# Mutating an antibody against a sigma-70 region 4 domain

The target is an RNA polymerase sigma-70 region 4 domain-containing protein, and the sequence used may be just one domain of it. The binder is an antibody Fv, with its heavy and light chains each numbered sequentially.

Target sequence: MSSKHIETKHKIKNINNKLIFNEMLENSMLSEIEKKMMRMYYVENKTMDYIADELGYSPQGILKMHKRILKRIGSLL

Starting design: VH: QVQLQESGPGLVKPSETLSLTCTVSGYSISSGYYWNWIRQPFGKGLEWMGYISYDGRTRFNPSLKNRVTISRDTSKNQFSLKLSSVTAADTAVYYCARLDGEYGLDYWGQGTTVTVSS VL: DIQMTQSPSSLSASVGDRVTITCRASQDIDDNLNWYQQKPGKAPKLLIYYADTLQSGVPSRFSGSGSGTDYTFTISSLQPEDIATYFCQQSLQIPLTFGGGTKLEIK

Predicted structure:
């Protein structure tokens, strides 16, 4: 994971208010499955393994999705 | 350096259960990654059978119709395949392989041939 | 399930030739595609992941490209040691699925 992705992940983890986080997701142009993955990981504290299994993605598929999301929303933070 | 080695009987009778074990060295199977079984009939393509993850979750190819079980013994650093109700169609080379979420199936065993015959 | 259609199924080429193998997915796989080389009697070896990124230690004559449903694997100048069967594999969803393979031979 690049240093830019680590910075973005850190900023997301510092969002303490669930309402602010959900509004950010709704304004992000992410798909519904991408938003669901983000809530599972950052709000519900599920592992990527659990999320991949739940959403039907492979481990490579879910990791790539997360990286693309971080790149996309990193410019908004 | 990570190494994977398959072991088990090379001959299995029809209707019985095929049982294989993969012994992993150089990395603890509970520390990371996804531990897969993949098979290849002679001269044909590869079929993913399933995996057990580092935290013990399993996922299986639905095409195998629930005939597959994958388990692990972390104290021996091994994971195992059971395939029930085998037929001649299950004759193949069986590989164990590590799945890295970044890179893919990056370490493979050498493969073991299993023949289903009377 | 995502079906992977690979062509050609076999290919004969001369040393130094440019070799191209194609892989088509039954749906958009968003670059979640790996390429493997399998030499006779051996396990597959990962060459390329995420459609176009070479695994460490893989010679630069190997490359991948494509997007969406259509992907291409290229050997820019075929070497004798490249005799193998090549497989694509989608890495987006479970079950993981492979193309049927392309057996590459030297003329």
């Amino acid at each position: 994971m690049s240093s830019k992705h680590i910075e973005t992940k850190h900023k997301i983890k510092n969002i303490n208010n669930k309402l602010i986080f959900n509004e950010m997701l709704e304004n992000s142009m992410l798909s519904e499955i991408e938003k669901k993955m983000m809530r599972m990981y950052y709000v519900e504290n599920k592992t990527m393994d659990y999320i991949a299994d739940e959403l039907g993605y492979s481990p490579q598929g879910i990791l790539k999705m997360h990286k693309r999301i971080l790149k996309r929303i990193g410019s908004l933070l | 350096q990570v190494q994977l080695q398959e072991s088990g009987p090379g001959l299995v009778k029809p209707s019985e259960t095929l049982s294989l074990t993969c012994t992993v060295s150089g990395y603890s199977i509970s520390s990371g990654y996804y531990w897969n079984w993949i098979r290849q009939p002679f001269g044909k393509g590869l079929e993913w059978m399933g995996y057990i993850s580092y935290d013990g979750r399993t996922r299986f190819n639905p095409s195998l119709k629930n005939r597959v079980t994958i388990s692990r013994d972390t104290s021996k650093n091994q994971f195992s395949l059971k395939l029930s109700s085998v037929t001649a169609a299950d004759t193949a080379v069986y590989y164990c392989a590590r799945l890295d979420g970044e890179y893919g199936l990056d370490y493979w065993g050498q493969g073991t041939t299993v023949t289903v015959s009377s | 399930d995502i079906q992977m259609t690979q062509s050609p199924s076999s290919l004969s080429a001369s040393v130094g030739d440019r070799v191209t193998i194609t892989c088509r997915a039954s749906q958009d796989i968003d670059d979640n595609l790996n390429w493997y080389q399998q030499k006779p009697g051996k396990a597959p070896k990962l060459l390329i992941y995420y459609a176009d990124t070479l695994q460490s230690g893989v010679p630069s004559r190997f490359s991948g490209s494509g997007s969406g449903t259509d992907y291409t694997f290229t050997i820019s100048s075929l070497q004798p040691e490249d005799i193998a069967t090549y497989f694509c594999q989608q890495s987006l969803q479970i079950p993981l699925t492979f193309g049927g393979g392309t057996k590459l031979e030297i003329k």

The site on the target spans a helix carrying the acidic D49 and D53, a loop from G56 to S58, and a helix running from P59 and Q60 to the basic K64, K67 and R68. Every structure and outcome here is a computed prediction, with no laboratory measurement behind it. Each step mutates the best design so far and is compared with it.

## The heavy chain at target D49, D53 and P59

Is heavy R57S expected to enhance or reduce affinity?

It is expected to reduce it sharply. In CDR-H2, heavy R57 forms salt bridges with target D49 and D53 and rests against target Y50. Serine has neither the charge nor the reach, and the variant cannot be placed reliably on the target. The arginine stays.

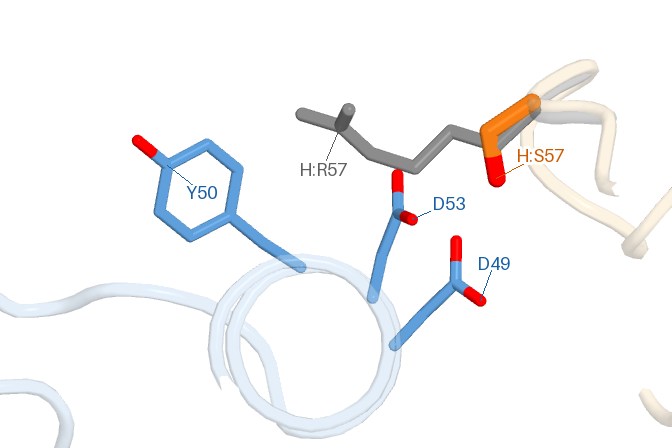
Heavy R57S is laid onto the earlier pose near target D49, Y50 and D53, with the old side chain gray, the new one orange and target residues blue. Each close-up shows one of several predicted models, with close polar atoms joined by dashes; the discussion ignores those that don't recur across predictions.

Does heavy L99I weaken or strengthen predicted binding?

It weakens it greatly. Heavy L99, in CDR-H3, lies against target P59, whereas with isoleucine no dependable complex emerges. Both are hydrophobic and equal in size, so isoleucine's branch near the backbone may be what fits poorly. The leucine stays.

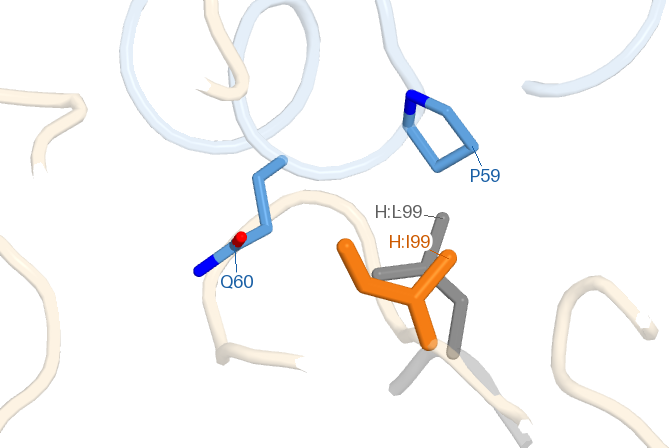
Heavy L99I is laid onto the earlier pose beside target P59 and Q60.

Is predicted binding diminished in the heavy R57K variant?

Yes, it is diminished. Lysine keeps the charge but loses the salt bridges and only grazes target E26, outside the site. Heavy S53 and Y54 also let go of target D49, suggesting a shifted pose. Arginine's broad, flat tip probably spans the aspartates better, and it is retained.

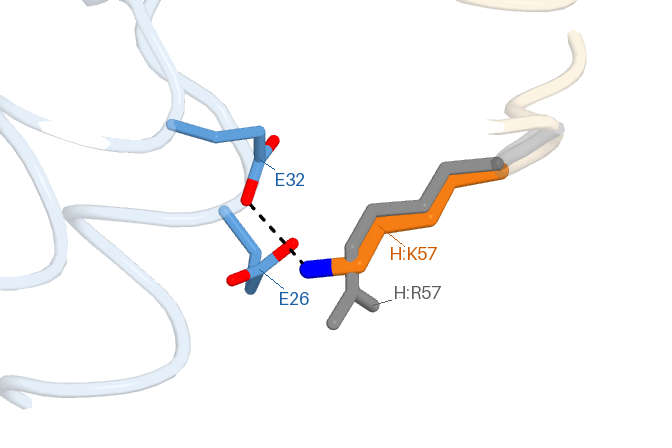
Heavy R57K is shown with target E26 and E32, with the old binder laid onto the new pose.

## Around target Q60 and the adjoining loop

Does light N32W weaken or strengthen the modelled association?

It weakens it severely. Light N32, in CDR-L1, only brushes target Q60, G61 and K64, yet tryptophan leaves the pose uncertain. There is probably too little room for its rings, and the mutation is dropped.

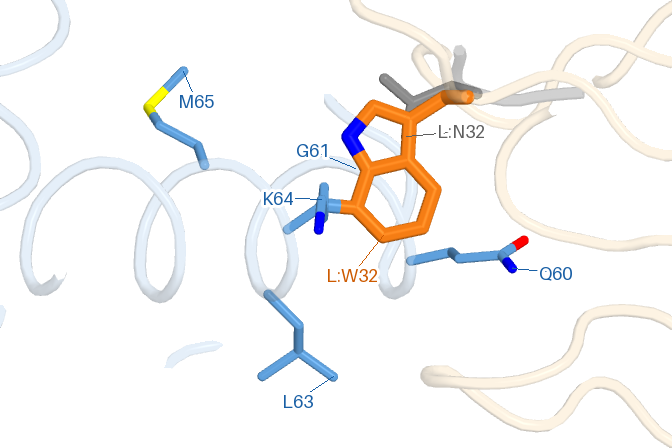
Light N32W is shown with target Q60, G61, L63, K64 and M65.

Is heavy Y103R + light I94V expected to enhance or reduce affinity?

It is expected to enhance it. In CDR-H3, heavy Y103 hardly meets target Q60, while the arginine hydrogen-bonds to it through its own backbone. In CDR-L3, light V94 keeps isoleucine's contact with target S58 and adds a backbone-to-backbone hydrogen bond with target G56. Both loops may sit more snugly, but neither mutation can be credited alone. Both are carried forward.

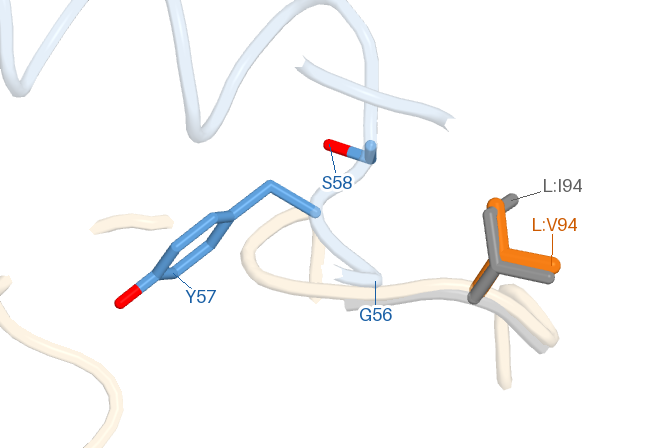
Light I94V is shown with target G56, Y57 and S58.

Does light S91A weaken or strengthen predicted binding?

It strengthens it. Alanine keeps this CDR-L3 position's backbone hydrogen bonds to target S58 and G61 and its fit against target Q60. Elsewhere, the backbone of light D30 gains a hydrogen bond to target K64. The unchanged local contacts do not explain the gain, though removing a hydroxyl with no target partner may help. The alanine is kept.

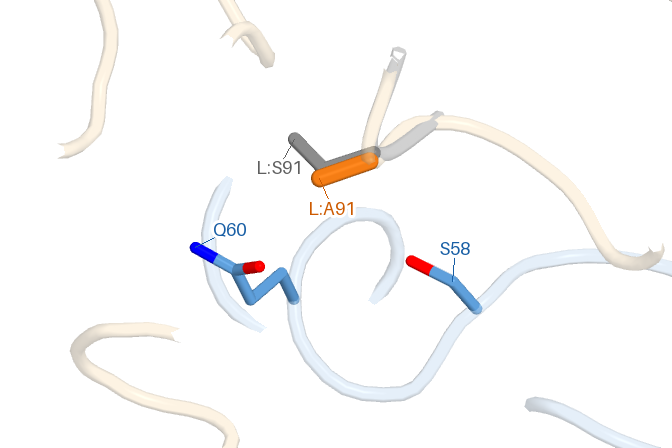
Light S91A is shown with target S58 and Q60.

Is predicted binding diminished in the light Y49H variant?

No, it is about the same. Either ring at this framework position only skims target Q60. Heavy E102 loses contact with target L63, and light N32 with target K64, at no evident cost. The mutation is not adopted.

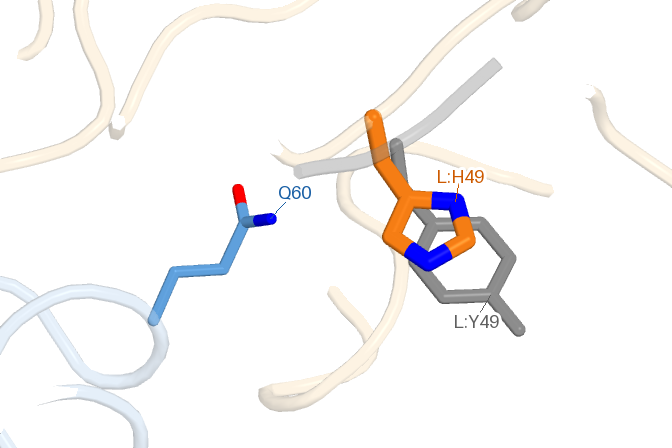
Light Y49H is shown with target Q60.

Does heavy G104E weaken or strengthen the modelled association?

It weakens it greatly. Heavy G104, in CDR-H3, sits just within reach of target Q60, and with glutamate no trustworthy pose is found. A side chain may crowd this spot, or the loop may need glycine's backbone freedom. The glycine remains.

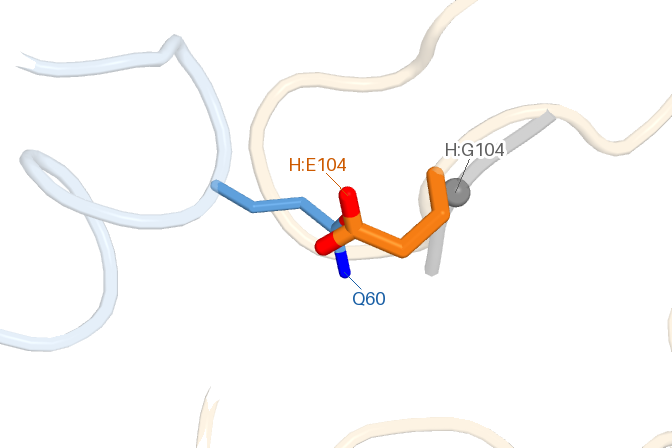
Heavy G104E is laid onto the earlier pose beside target Q60.

## CDR-H2 and CDR-H1 along the acidic helix

Is heavy R59N expected to enhance or reduce affinity?

It is expected to reduce it sharply. Heavy R59, in CDR-H2, lies against target D53, forms a salt bridge with it, and hydrogen-bonds to the backbone of target A52 and Y57. The short, neutral asparagine scarcely reaches D53.

Heavy Y51 and Y54 gain hydrogen bonds to target D53 and D49 respectively, but heavy Y51 leaves target P59 and heavy S53 loses its bond to D49. The rearrangement apparently cannot replace the arginine, which stays.

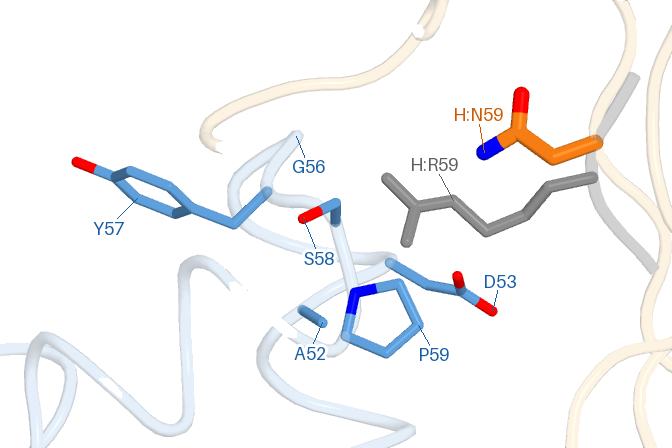
Heavy R59N is shown with target A52, D53, G56, Y57, S58 and P59.

Does heavy Y34A weaken or strengthen predicted binding?

It weakens it. The CDR-H1 tyrosine covers target D49 and P59, while alanine makes no lasting contact. Heavy S53 also loses its hydrogen bond to D49, and heavy R57 its close fit there, although heavy E102 gains a backbone bond to target Q60. The ring seems to support its neighbours, and it is retained.

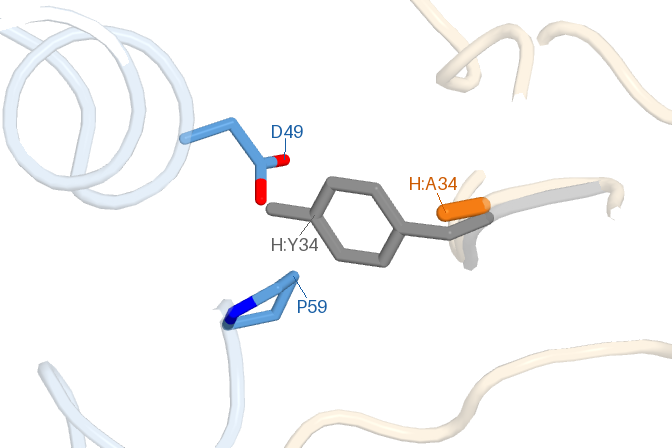
Heavy Y34A is shown with target D49 and P59.

## The light-chain face and its heavy-chain neighbours

Is predicted binding diminished in the light Q93L variant?

No, it is enhanced. Glutamine at this CDR-L3 position only grazes target G56, Y57 and S58, whereas leucine settles against Y57. A nonpolar side chain on an aromatic one plausibly outweighs the contact lost between light N32 and target K64. The leucine is carried forward.

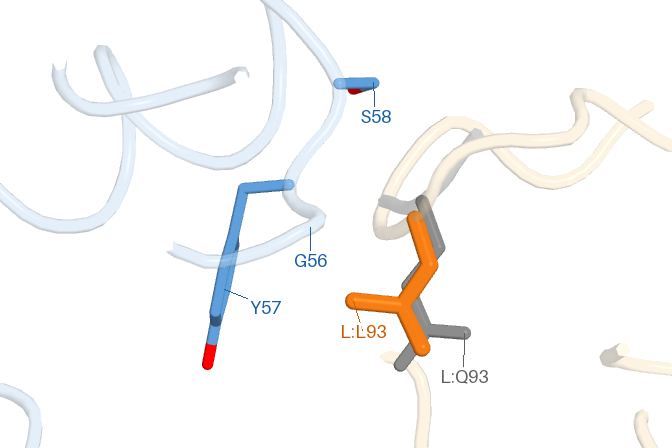
Light Q93L is shown with target G56, Y57 and S58.

Does light Y49D weaken or strengthen the modelled association?

It does neither. Aspartate, like tyrosine and histidine, has only marginal contact with target Q60, which probably explains the tolerance. The backbone bond from light D30 to target K64 disappears without a clear penalty. The best design so far is unchanged.

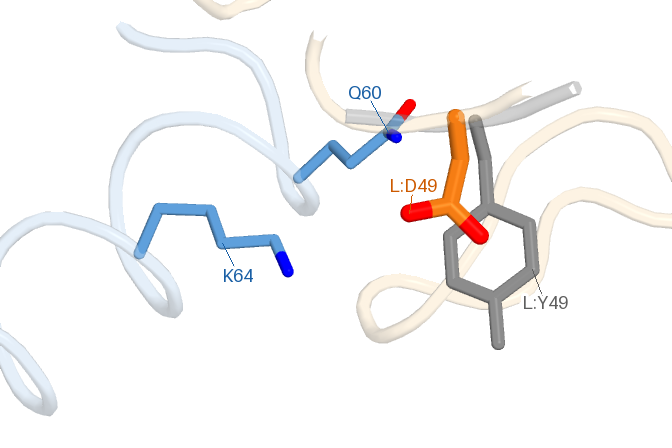
Light Y49D is shown with target Q60 and K64.

Is heavy Y34N + light Y50V expected to enhance or reduce affinity?

It is expected to reduce it. Heavy N34 trades the ring's contact with target D49 and P59 for a hydrogen bond to D49. In CDR-L2, light V50 still touches target K64 but lacks tyrosine's hydrogen bond to the backbone of target Q60. Light N32 regains K64, while heavy R57 loses its salt bridge to D49. Either mutation could be responsible, and neither is kept.

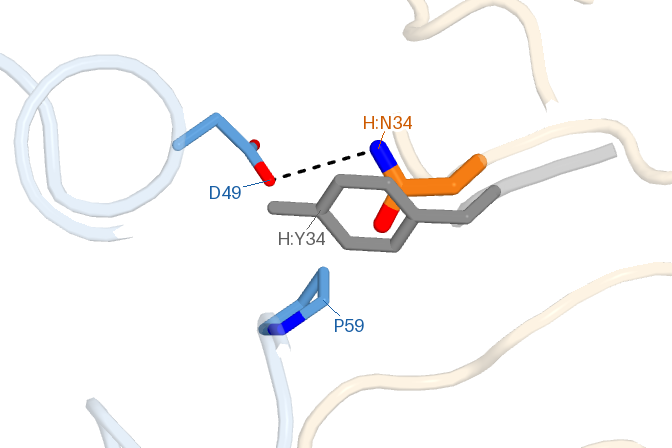
Heavy Y34N is shown with target D49 and P59.

Does light V94I + light L96G weaken or strengthen predicted binding?

It weakens it greatly. Light I94 keeps valine's backbone bond to target G56 and contact with target S58. Light G96 loses leucine's faint touch on S58, while light L92 gains a backbone bond there. These small changes do not explain the drop. Glycine might loosen CDR-L3, but the step does not separate the mutations, and both are discarded.

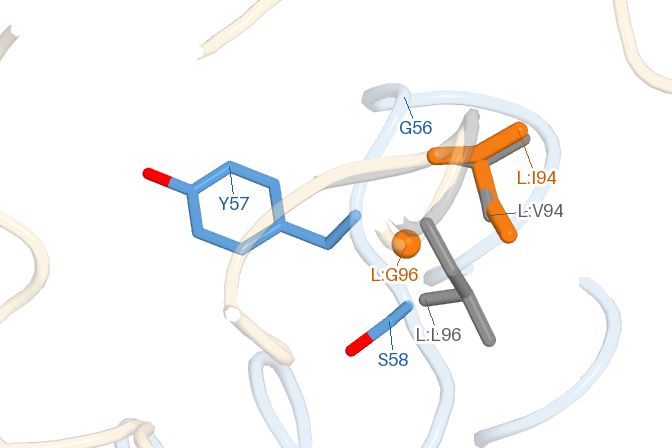
Light V94I + light L96G is shown with target G56, Y57 and S58.

Is predicted binding diminished in the heavy R57N + heavy G104H variant?

Yes, severely. The variant has no reliable pose. Asparagine cannot reproduce arginine's salt bridges to target D49 and D53, and histidine adds bulk where glycine just meets target Q60. Both positions resist other single mutations, so either could be at fault, and neither mutation is kept.

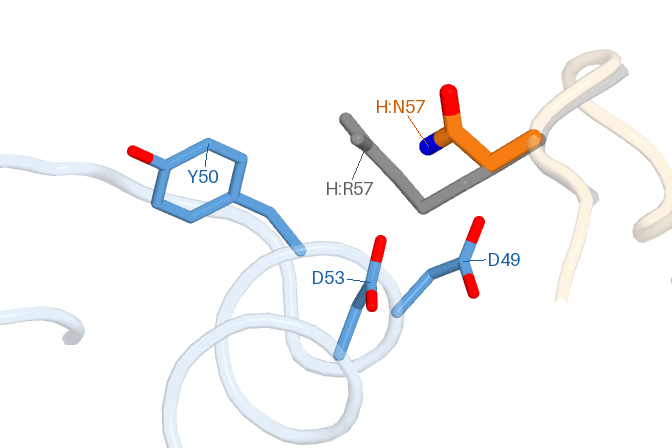
Heavy R57N is laid onto the earlier pose near target D49, Y50 and D53.

## The resulting complex

The best design overall carries heavy Y103R + light S91A + light Q93L + light I94V. It is predicted to bind far better than the starting design, with a confidently modelled interface.

Final design: VH: QVQLQESGPGLVKPSETLSLTCTVSGYSISSGYYWNWIRQPFGKGLEWMGYISYDGRTRFNPSLKNRVTISRDTSKNQFSLKLSSVTAADTAVYYCARLDGERGLDYWGQGTTVTVSS VL: DIQMTQSPSSLSASVGDRVTITCRASQDIDDNLNWYQQKPGKAPKLLIYYADTLQSGVPSRFSGSGSGTDYTFTISSLQPEDIATYFCQQALLVPLTFGGGTKLEIK

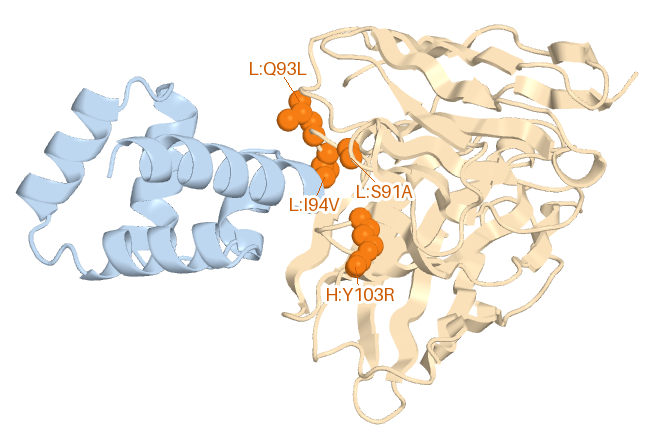
The whole final complex is shown with the target pale blue, the binder pale orange and side chains that differ from the start as orange spheres.

## What this target wants from a binder

At target D49 and D53, the predictions favor arginines at heavy 57 and 59; even lysine falls short at 57. Against target P59, they favor tyrosine at heavy 34 and leucine at heavy 99.

Along target G56 to G61, they favor backbone hydrogen bonds from CDR-L3, with a small alanine at light 91 and a nonpolar leucine at light 93 against target Y57. Light V94 and heavy R103 are supported only as a pair. In the model, light N34 and Y50 hydrogen-bond to target Q60, while heavy E102 and light D30 form salt bridges with target K67 and R68 respectively, though none is mutated alone.

The predictions argue against shortening heavy R57 or R59, stripping the ring from heavy Y34, swapping heavy L99 for isoleucine, adding bulk at light N32 or heavy G104, and combining light V94I with L96G. Sparse contact does not guarantee spare room: light 49 tolerates both replacements tried, while light 32 and heavy 104 tolerate none of theirs.